A histidine on one of the target's helices meets side chains from all three strands of a 64-residue minibinder. The target is a polymerase beta nucleotidyltransferase domain-containing protein from Methanomicrobiales. Every structure and binding outcome here comes from computation rather than experiment.

Target sequence: MRESQHLLNNIQQNENPGRQFLDEETPTADGNTPPGNPHPWDFLDAYGSLFRRSSLILLVLLGRDYTRKFHVRELSRIVHRDVSLVSKNLKDLGAMDLVTREDVGNLAFYQANMENVLLRQMKISFTVLELQPLIRDLQGMTTSVILYGSCARGEDTPASDIDLYIETLDKEPIPEILHMHQNTLARELSPIVNTPDETYRLKTEDAPFFDNIQQGIVLIG

Starting binder: MRRPYTVTMTPLPNPDGSTTYMYRIVGRNTGATQYFFRRAKTPEQRRAAFELALRRAERLARRR

Predicted complex (target, then binder):
């Protein structure tokens, strides 16, 4: 019997002759969308280049090493892209106030703009993306996982640890999971692994540290 | 008086032939457990990693 498949087929994509596609307006590069009916995504018009892979790679690199100023040629070598493409990406990121430019003689140097809250939030998102395989393996064997410290504030550098507070009923399987994922990460995991009873004791015996952890980002829980 | 923590080290061989050393730090009063991992190929690198483990154990001991 095909009752469930027939129910799905009752939508009959090709048998609705008056309408096969949604009625949504396609955005244009010049912003010809009428101003009298805004869409929830119209704000993206100012950020069209932000989510290109080439722009994101530069943001990961500059954002993590945010105290350094980078010459465009150096960035071109690191990311293996033409200098003209890298220069264009950097100018676009500068227009979004995500990086700053300094000219020293005839040389252009770029640096992450840590005054921009958007950059700090993107840095956090990059860390969470980097941790997805670990989070997936910890799912179902932990009661809570919290990212805290500089990574949770978007203030991390290449030398920063990735600070994790892991709460679990059974500590025994956790270290092998951590080892497997440490081998794929560029930065060191710094996990504390506690039971719920040990979390309660930490809260009573070292409240400032417990509060610092609680200001973090809950990854599981 | 005994140290307020224990530190143990477990060598974990990697598929590429290198070794990762897992350091396990346990607070005696709380049972709080911290791990960290270091690749080390030389005796000097292993000694540096162990010294780092002791510094982190002292930090954990000050918290509990």

That histidine is His179. Nearby, the binder's third strand pairs with the target strand carrying Pro191 and Val193. Below, residues numbered up to 64 are the binder's, and higher numbers are the target's. Each mutant is compared with its parent, the best design so far.

## Mutant 1

Should L12T+N29F+F37D+R64S be considered a gain-of-binding mutant? No, it is predicted to lose binding, and it has no reliable pose. In the parent, third-strand Phe37 rests against target Leu178, His179 and Gln182, and Leu12 also meets His179. A short, charged aspartate probably suits this patch poorly, though the other mutations may contribute.

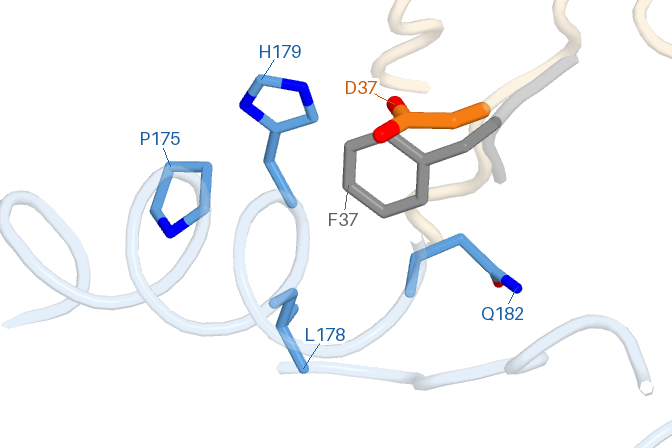
F37D on the parent's pose near target Leu178, His179 and Gln182, with the old side chain gray, the new orange and target residues blue. Throughout, dashed lines are the polar contacts of just the one model drawn; the text follows the consensus of the predictions, so the two can differ.

## Mutant 2

In which direction does L12E+N14K+F36Y+R56V push binding? Nowhere; the prediction stays put, and the parent remains. On the first strand, Glu12 still lies against target His179 and adds a hydrogen bond, while Lys14 bonds only to Asn183. Helix residue Arg56 gives up salt bridges to Asp161 and Glu188, a loss that seems tolerated or offset.

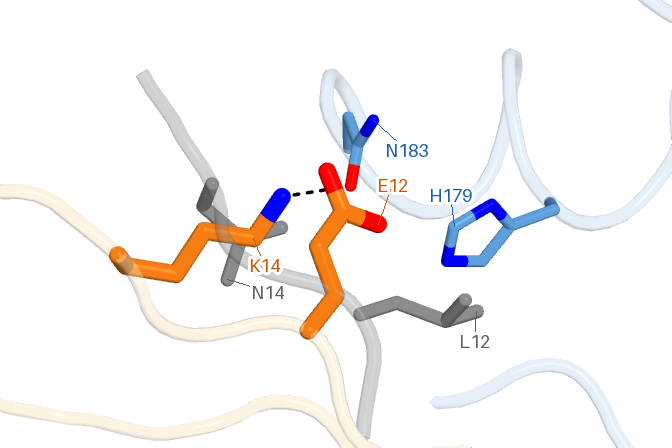
L12E+N14K beside target His179 and Asn183, with the parent laid onto the new pose.

## Mutant 3

Does Y35Q+R38M+R64H do anything to binding at all? Yes, it weakens predicted binding and leaves the placement uncertain. Tyr35 covers target Pro175 and Val193 in the parent, and Arg38 pairs with Glu188. Losing the ring, the charge or both could explain the decline.

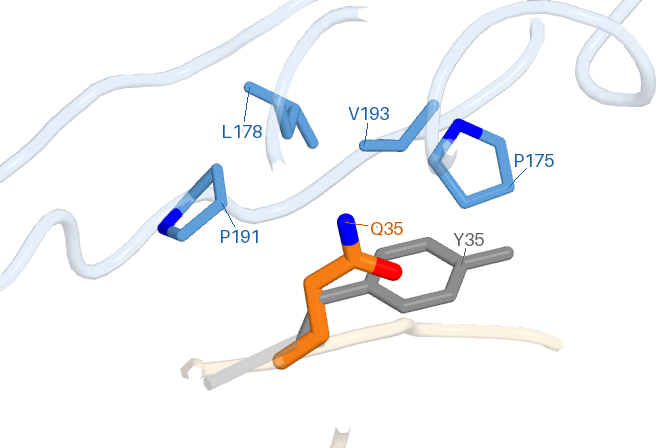
Y35Q on the parent's pose near target Pro175, Pro191 and Val193.

## Mutant 4

Is L12W+M22K+G31K+T33E expected to increase affinity? No; a decrease is expected, with no dependable pose. The parent's Gly31 and Thr33 hydrogen-bond to target Lys171, Thr33 pairs with the Val193 backbone, and Met22 touches Pro175. New charges and bulk may disturb this close fit.

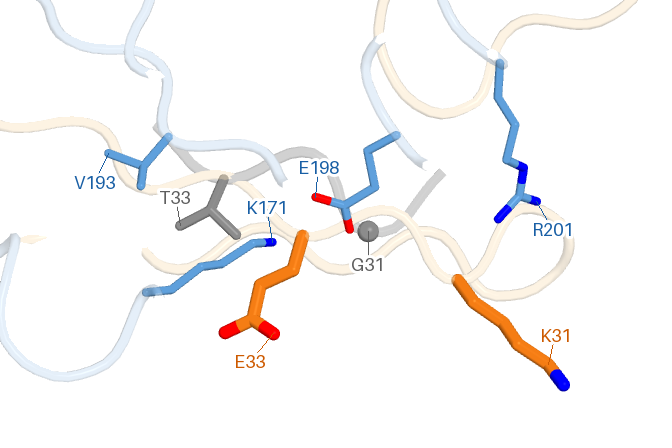
G31K+T33E among target Lys171, Val193, Glu198 and Arg201.

## Mutant 5

Should A32N count as a gain of binding? Yes, a large gain is predicted, and it becomes the parent. Third-strand Ala32 only grazes target Asn194 and Glu198, whereas Asn32 hydrogen-bonds to Asn194. This lone mutation earns the credit, probably because its amide supplies a polar partner that a methyl group cannot.

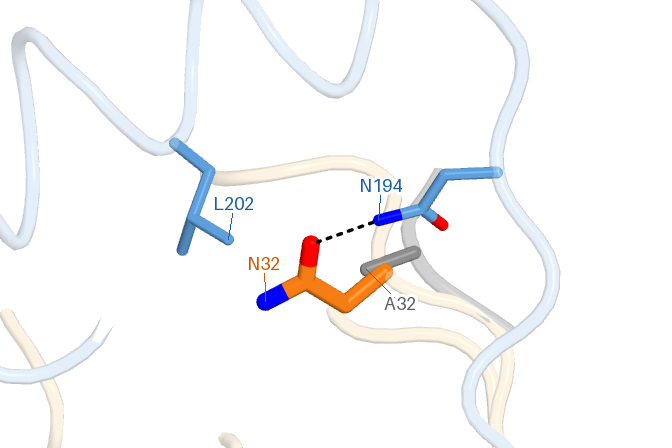
A32N beside target Asn194 and Leu202.

## Mutant 6

Which way does L12Q+Q34N+R38Y+R63L push binding? Far downward in the prediction, with no settled pose. The parent's Gln34 bonds to target Ser190 and leans on Ile192, Arg38 pairs with Glu188, and Arg63 touches Phe209. A shorter amide and the missing arginines may undo these contacts.

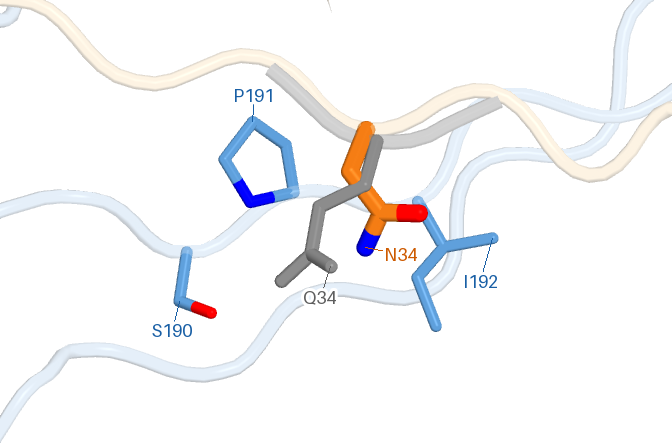
Q34N near target Ser190, Pro191 and Ile192.

## Mutant 7

Does F37Y+R56L affect binding at all? Yes, it greatly weakens predicted binding, and the complex is uncertain. It adds a hydroxyl to the ring lying on target Leu178, His179 and Gln182, and removes the Arg56 salt bridge to Glu188. Either could be costly.

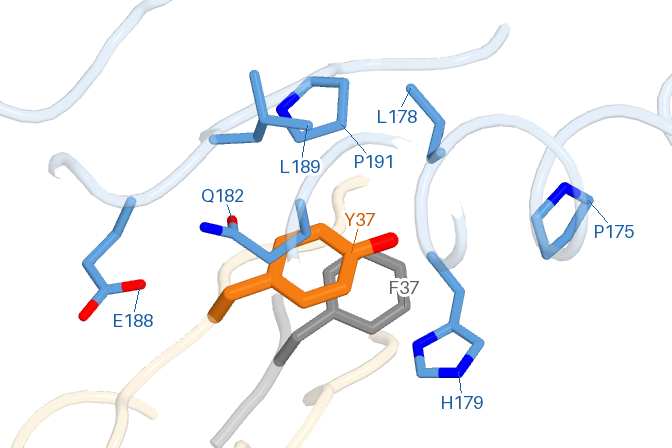
F37Y with target residues including Pro175, Leu178, His179 and Gln182.

## Mutant 8

Is Y35S expected to raise affinity? No; a large decrease is expected, and no trustworthy pose emerges. Serine could still offer the backbone hydrogen bond to target Pro191, but cannot span Pro175 and Val193. The loss therefore points to the packing of the tyrosine side chain.

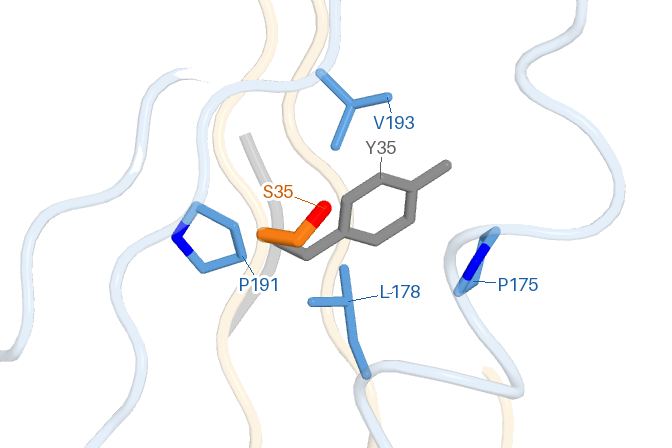
Y35S on the parent's pose near target Pro175, Pro191 and Val193.

## Mutant 9

Is T20S+N32L+F36Y+L54Q a gain-of-binding mutant? No, it loses binding in the model. Leu32 trades the hydrogen bond to target Asn194 for nonpolar contact with Ile192 and Leu202, possibly a poor exchange. Second-strand Ser20 also makes less contact with His179, and Arg56 loses its bridge to Glu188.

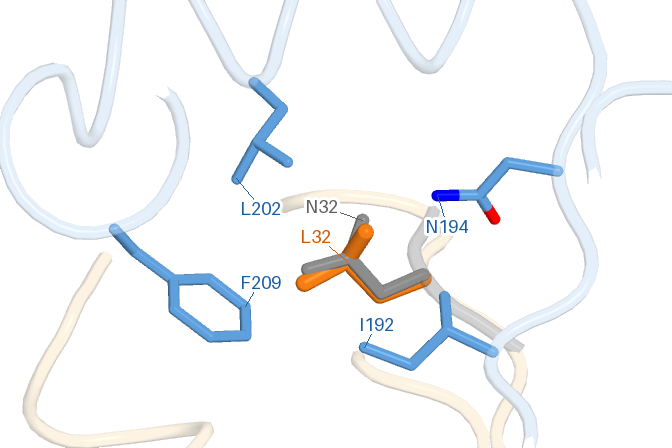
N32L among target Ile192, Asn194, Leu202 and Phe209.

## Mutant 10

Where does N14Q+Q34N+F36Y+R64E send predicted binding? Steeply downward, without a credible pose. The amide that bonds to target His179 lengthens, and the one that bonds to Ser190 shortens. Q34N again accompanies a large loss, which suggests a poor fit without isolating it.

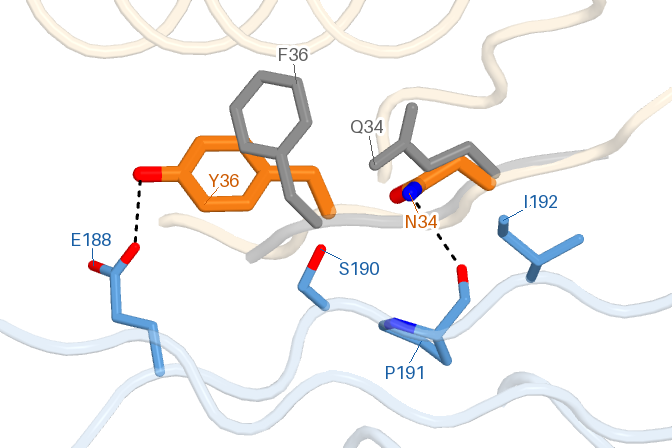
Q34N+F36Y along target Glu188, Ser190, Pro191 and Ile192.

## Mutant 11

Does G31R+F37Y+R63H change binding? Yes, it is predicted to weaken it. Tyr37 keeps the ring's contacts and bonds to the target Pro175 backbone, and Arg31 reaches Glu198, but His63 only brushes Phe209, where arginine rests in the parent. An added hydrogen bond does not guarantee a better design.

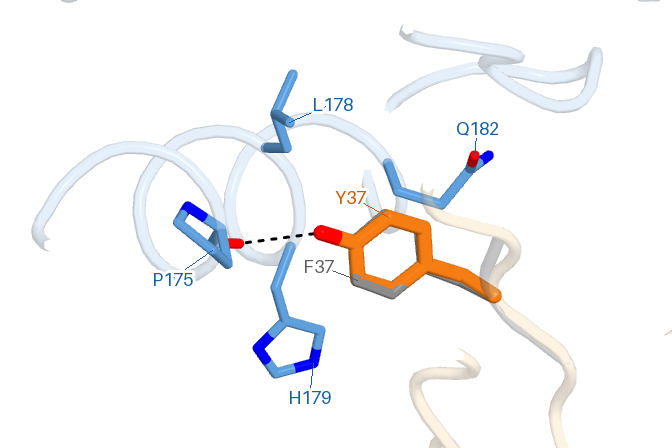
F37Y beside target Pro175, Leu178, His179 and Gln182.

## Mutant 12

Is T20S+F36Y expected to increase affinity? No; essentially no change is expected, so the parent stays. Ser20 adds a hydrogen bond to target His179, and Tyr36 lies more fully against Glu188. Since this pair is tolerated, the loss in mutant 9 likely involves N32L or L54Q, of which only N32L is at the interface.

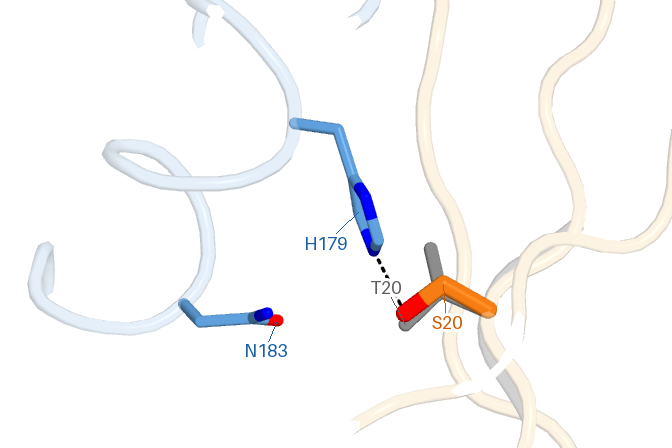
T20S beside target His179 and Asn183.

## Mutant 13

Should T20S+N29D+Q34S+R38K be considered a gain? Yes, it gains predicted binding and is carried forward. Ser34 hydrogen-bonds to the target Pro191 backbone instead of Ser190, and loop residue Asp29 bonds through its backbone to Arg201, whose charge may also suit it. Ser20 stays on His179. Together these apparently outweigh a fainter contact between Lys38 and Glu188 and the loss of Tyr35's backbone bond to Pro191.

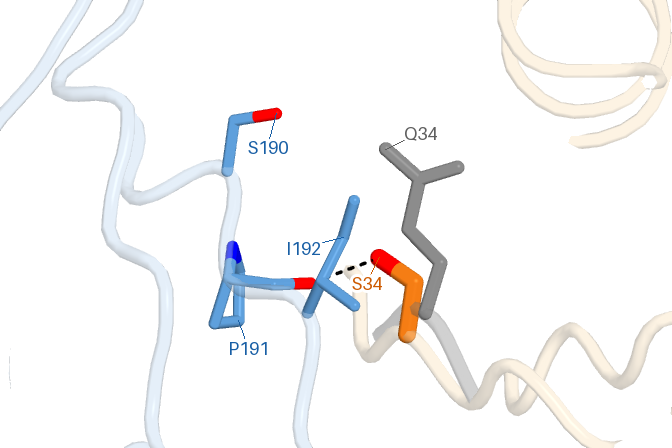
Q34S near target Ser190, Pro191 and Ile192.

## Mutant 14

In which direction does F36Q+R62S push binding? Upward, by prediction, making it the new parent. Gln36 skims target Glu188 just as phenylalanine does, and Ser62 drops a marginal contact with Asp206. The contacts do not explain the gain.

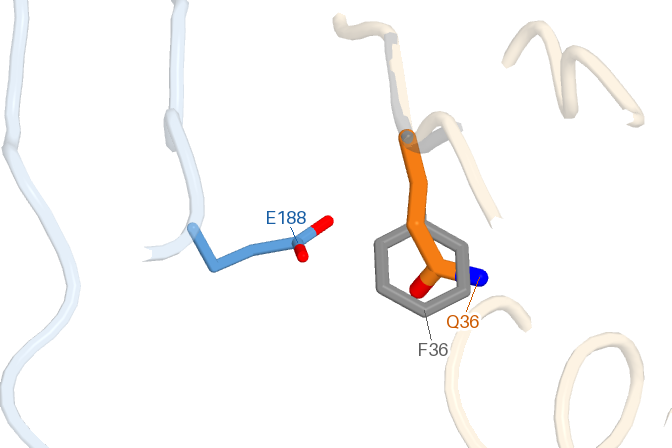
F36Q beside target Glu188.

## Mutant 15

Does R3F+P13R+I25M do anything to binding? Yes, it strengthens modelled binding, and all three mutations are kept. Positions 3 and 25 have no lasting target contact, and position 13 only grazes His179 before and after. Elsewhere, Thr33 settles against target Lys171 and Arg56 leaves Ser190. The cause is unclear and may be indirect.

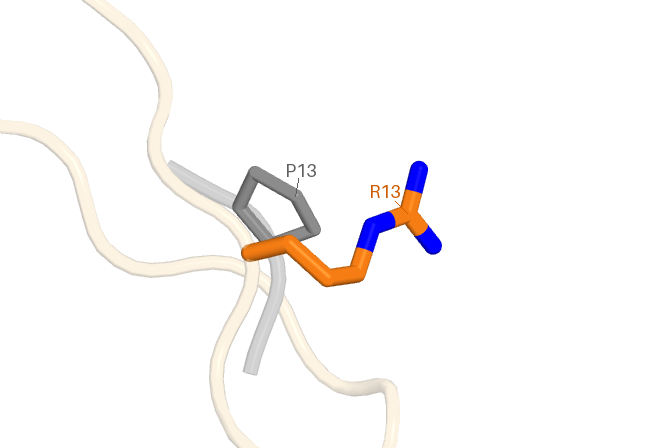
P13R, with no target residue close enough to draw.

## Mutant 16

Is S34A+F37Y+F50R+S62A expected to increase affinity? No; a large decrease is expected. Ala34 lacks the hydroxyl that bonds to target Pro191, and Thr33 and Leu60 lose their packing against Lys171 and Ile192, respectively. Tyr37's bond to the Pro175 backbone and Tyr35's restored bond to Pro191 apparently cannot compensate. Positions 50 and 62 stay off the target, though F50R might unsettle the binder's fold.

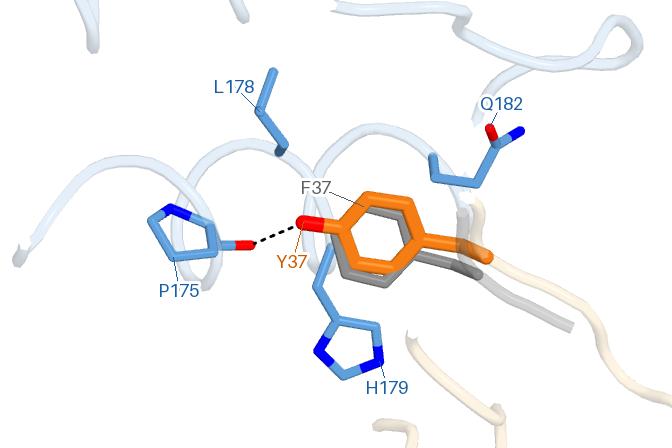
F37Y among target Pro175, Leu178, His179 and Gln182.

## The resulting design

Mutant 15 is the best overall, predicted to bind far better than the start. It carries R3F+P13R+T20S+I25M+N29D+A32N+Q34S+F36Q+R38K+R62S.

Final binder: MRFPYTVTMTPLRNPDGSTSYMYRMVGRDTGNTSYQFKRAKTPEQRRAAFELALRRAERLASRR

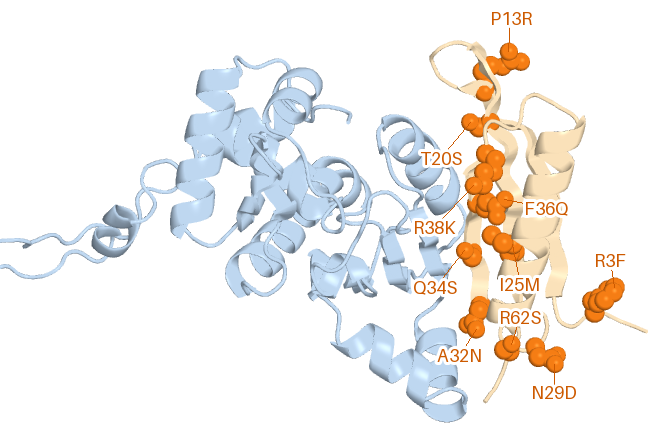
The final complex, with the target pale blue, the binder pale orange and side chains changed from the start as orange spheres.

The predictions favor an interface built on the binder's third strand. The clearest evidence supports an amide at 32 for target Asn194 and a large ring at 35 over Pro175 and Val193. The best design also uses Thr33 against Lys171 and the target strand, a small hydroxyl at 34 for the Pro191 backbone, and nonpolar Phe37 against the His179 helix. Around these, Leu12 and Asn14 meet His179, while Lys38 and Arg56 both pair with Glu188 in the final model.

The predictions argue against shrinking Tyr35. Less certainly, because these mutations never come alone, they disfavor aspartate or tyrosine at 37, asparagine or alanine at 34, leucine at 32, and charged side chains at 31 or 33.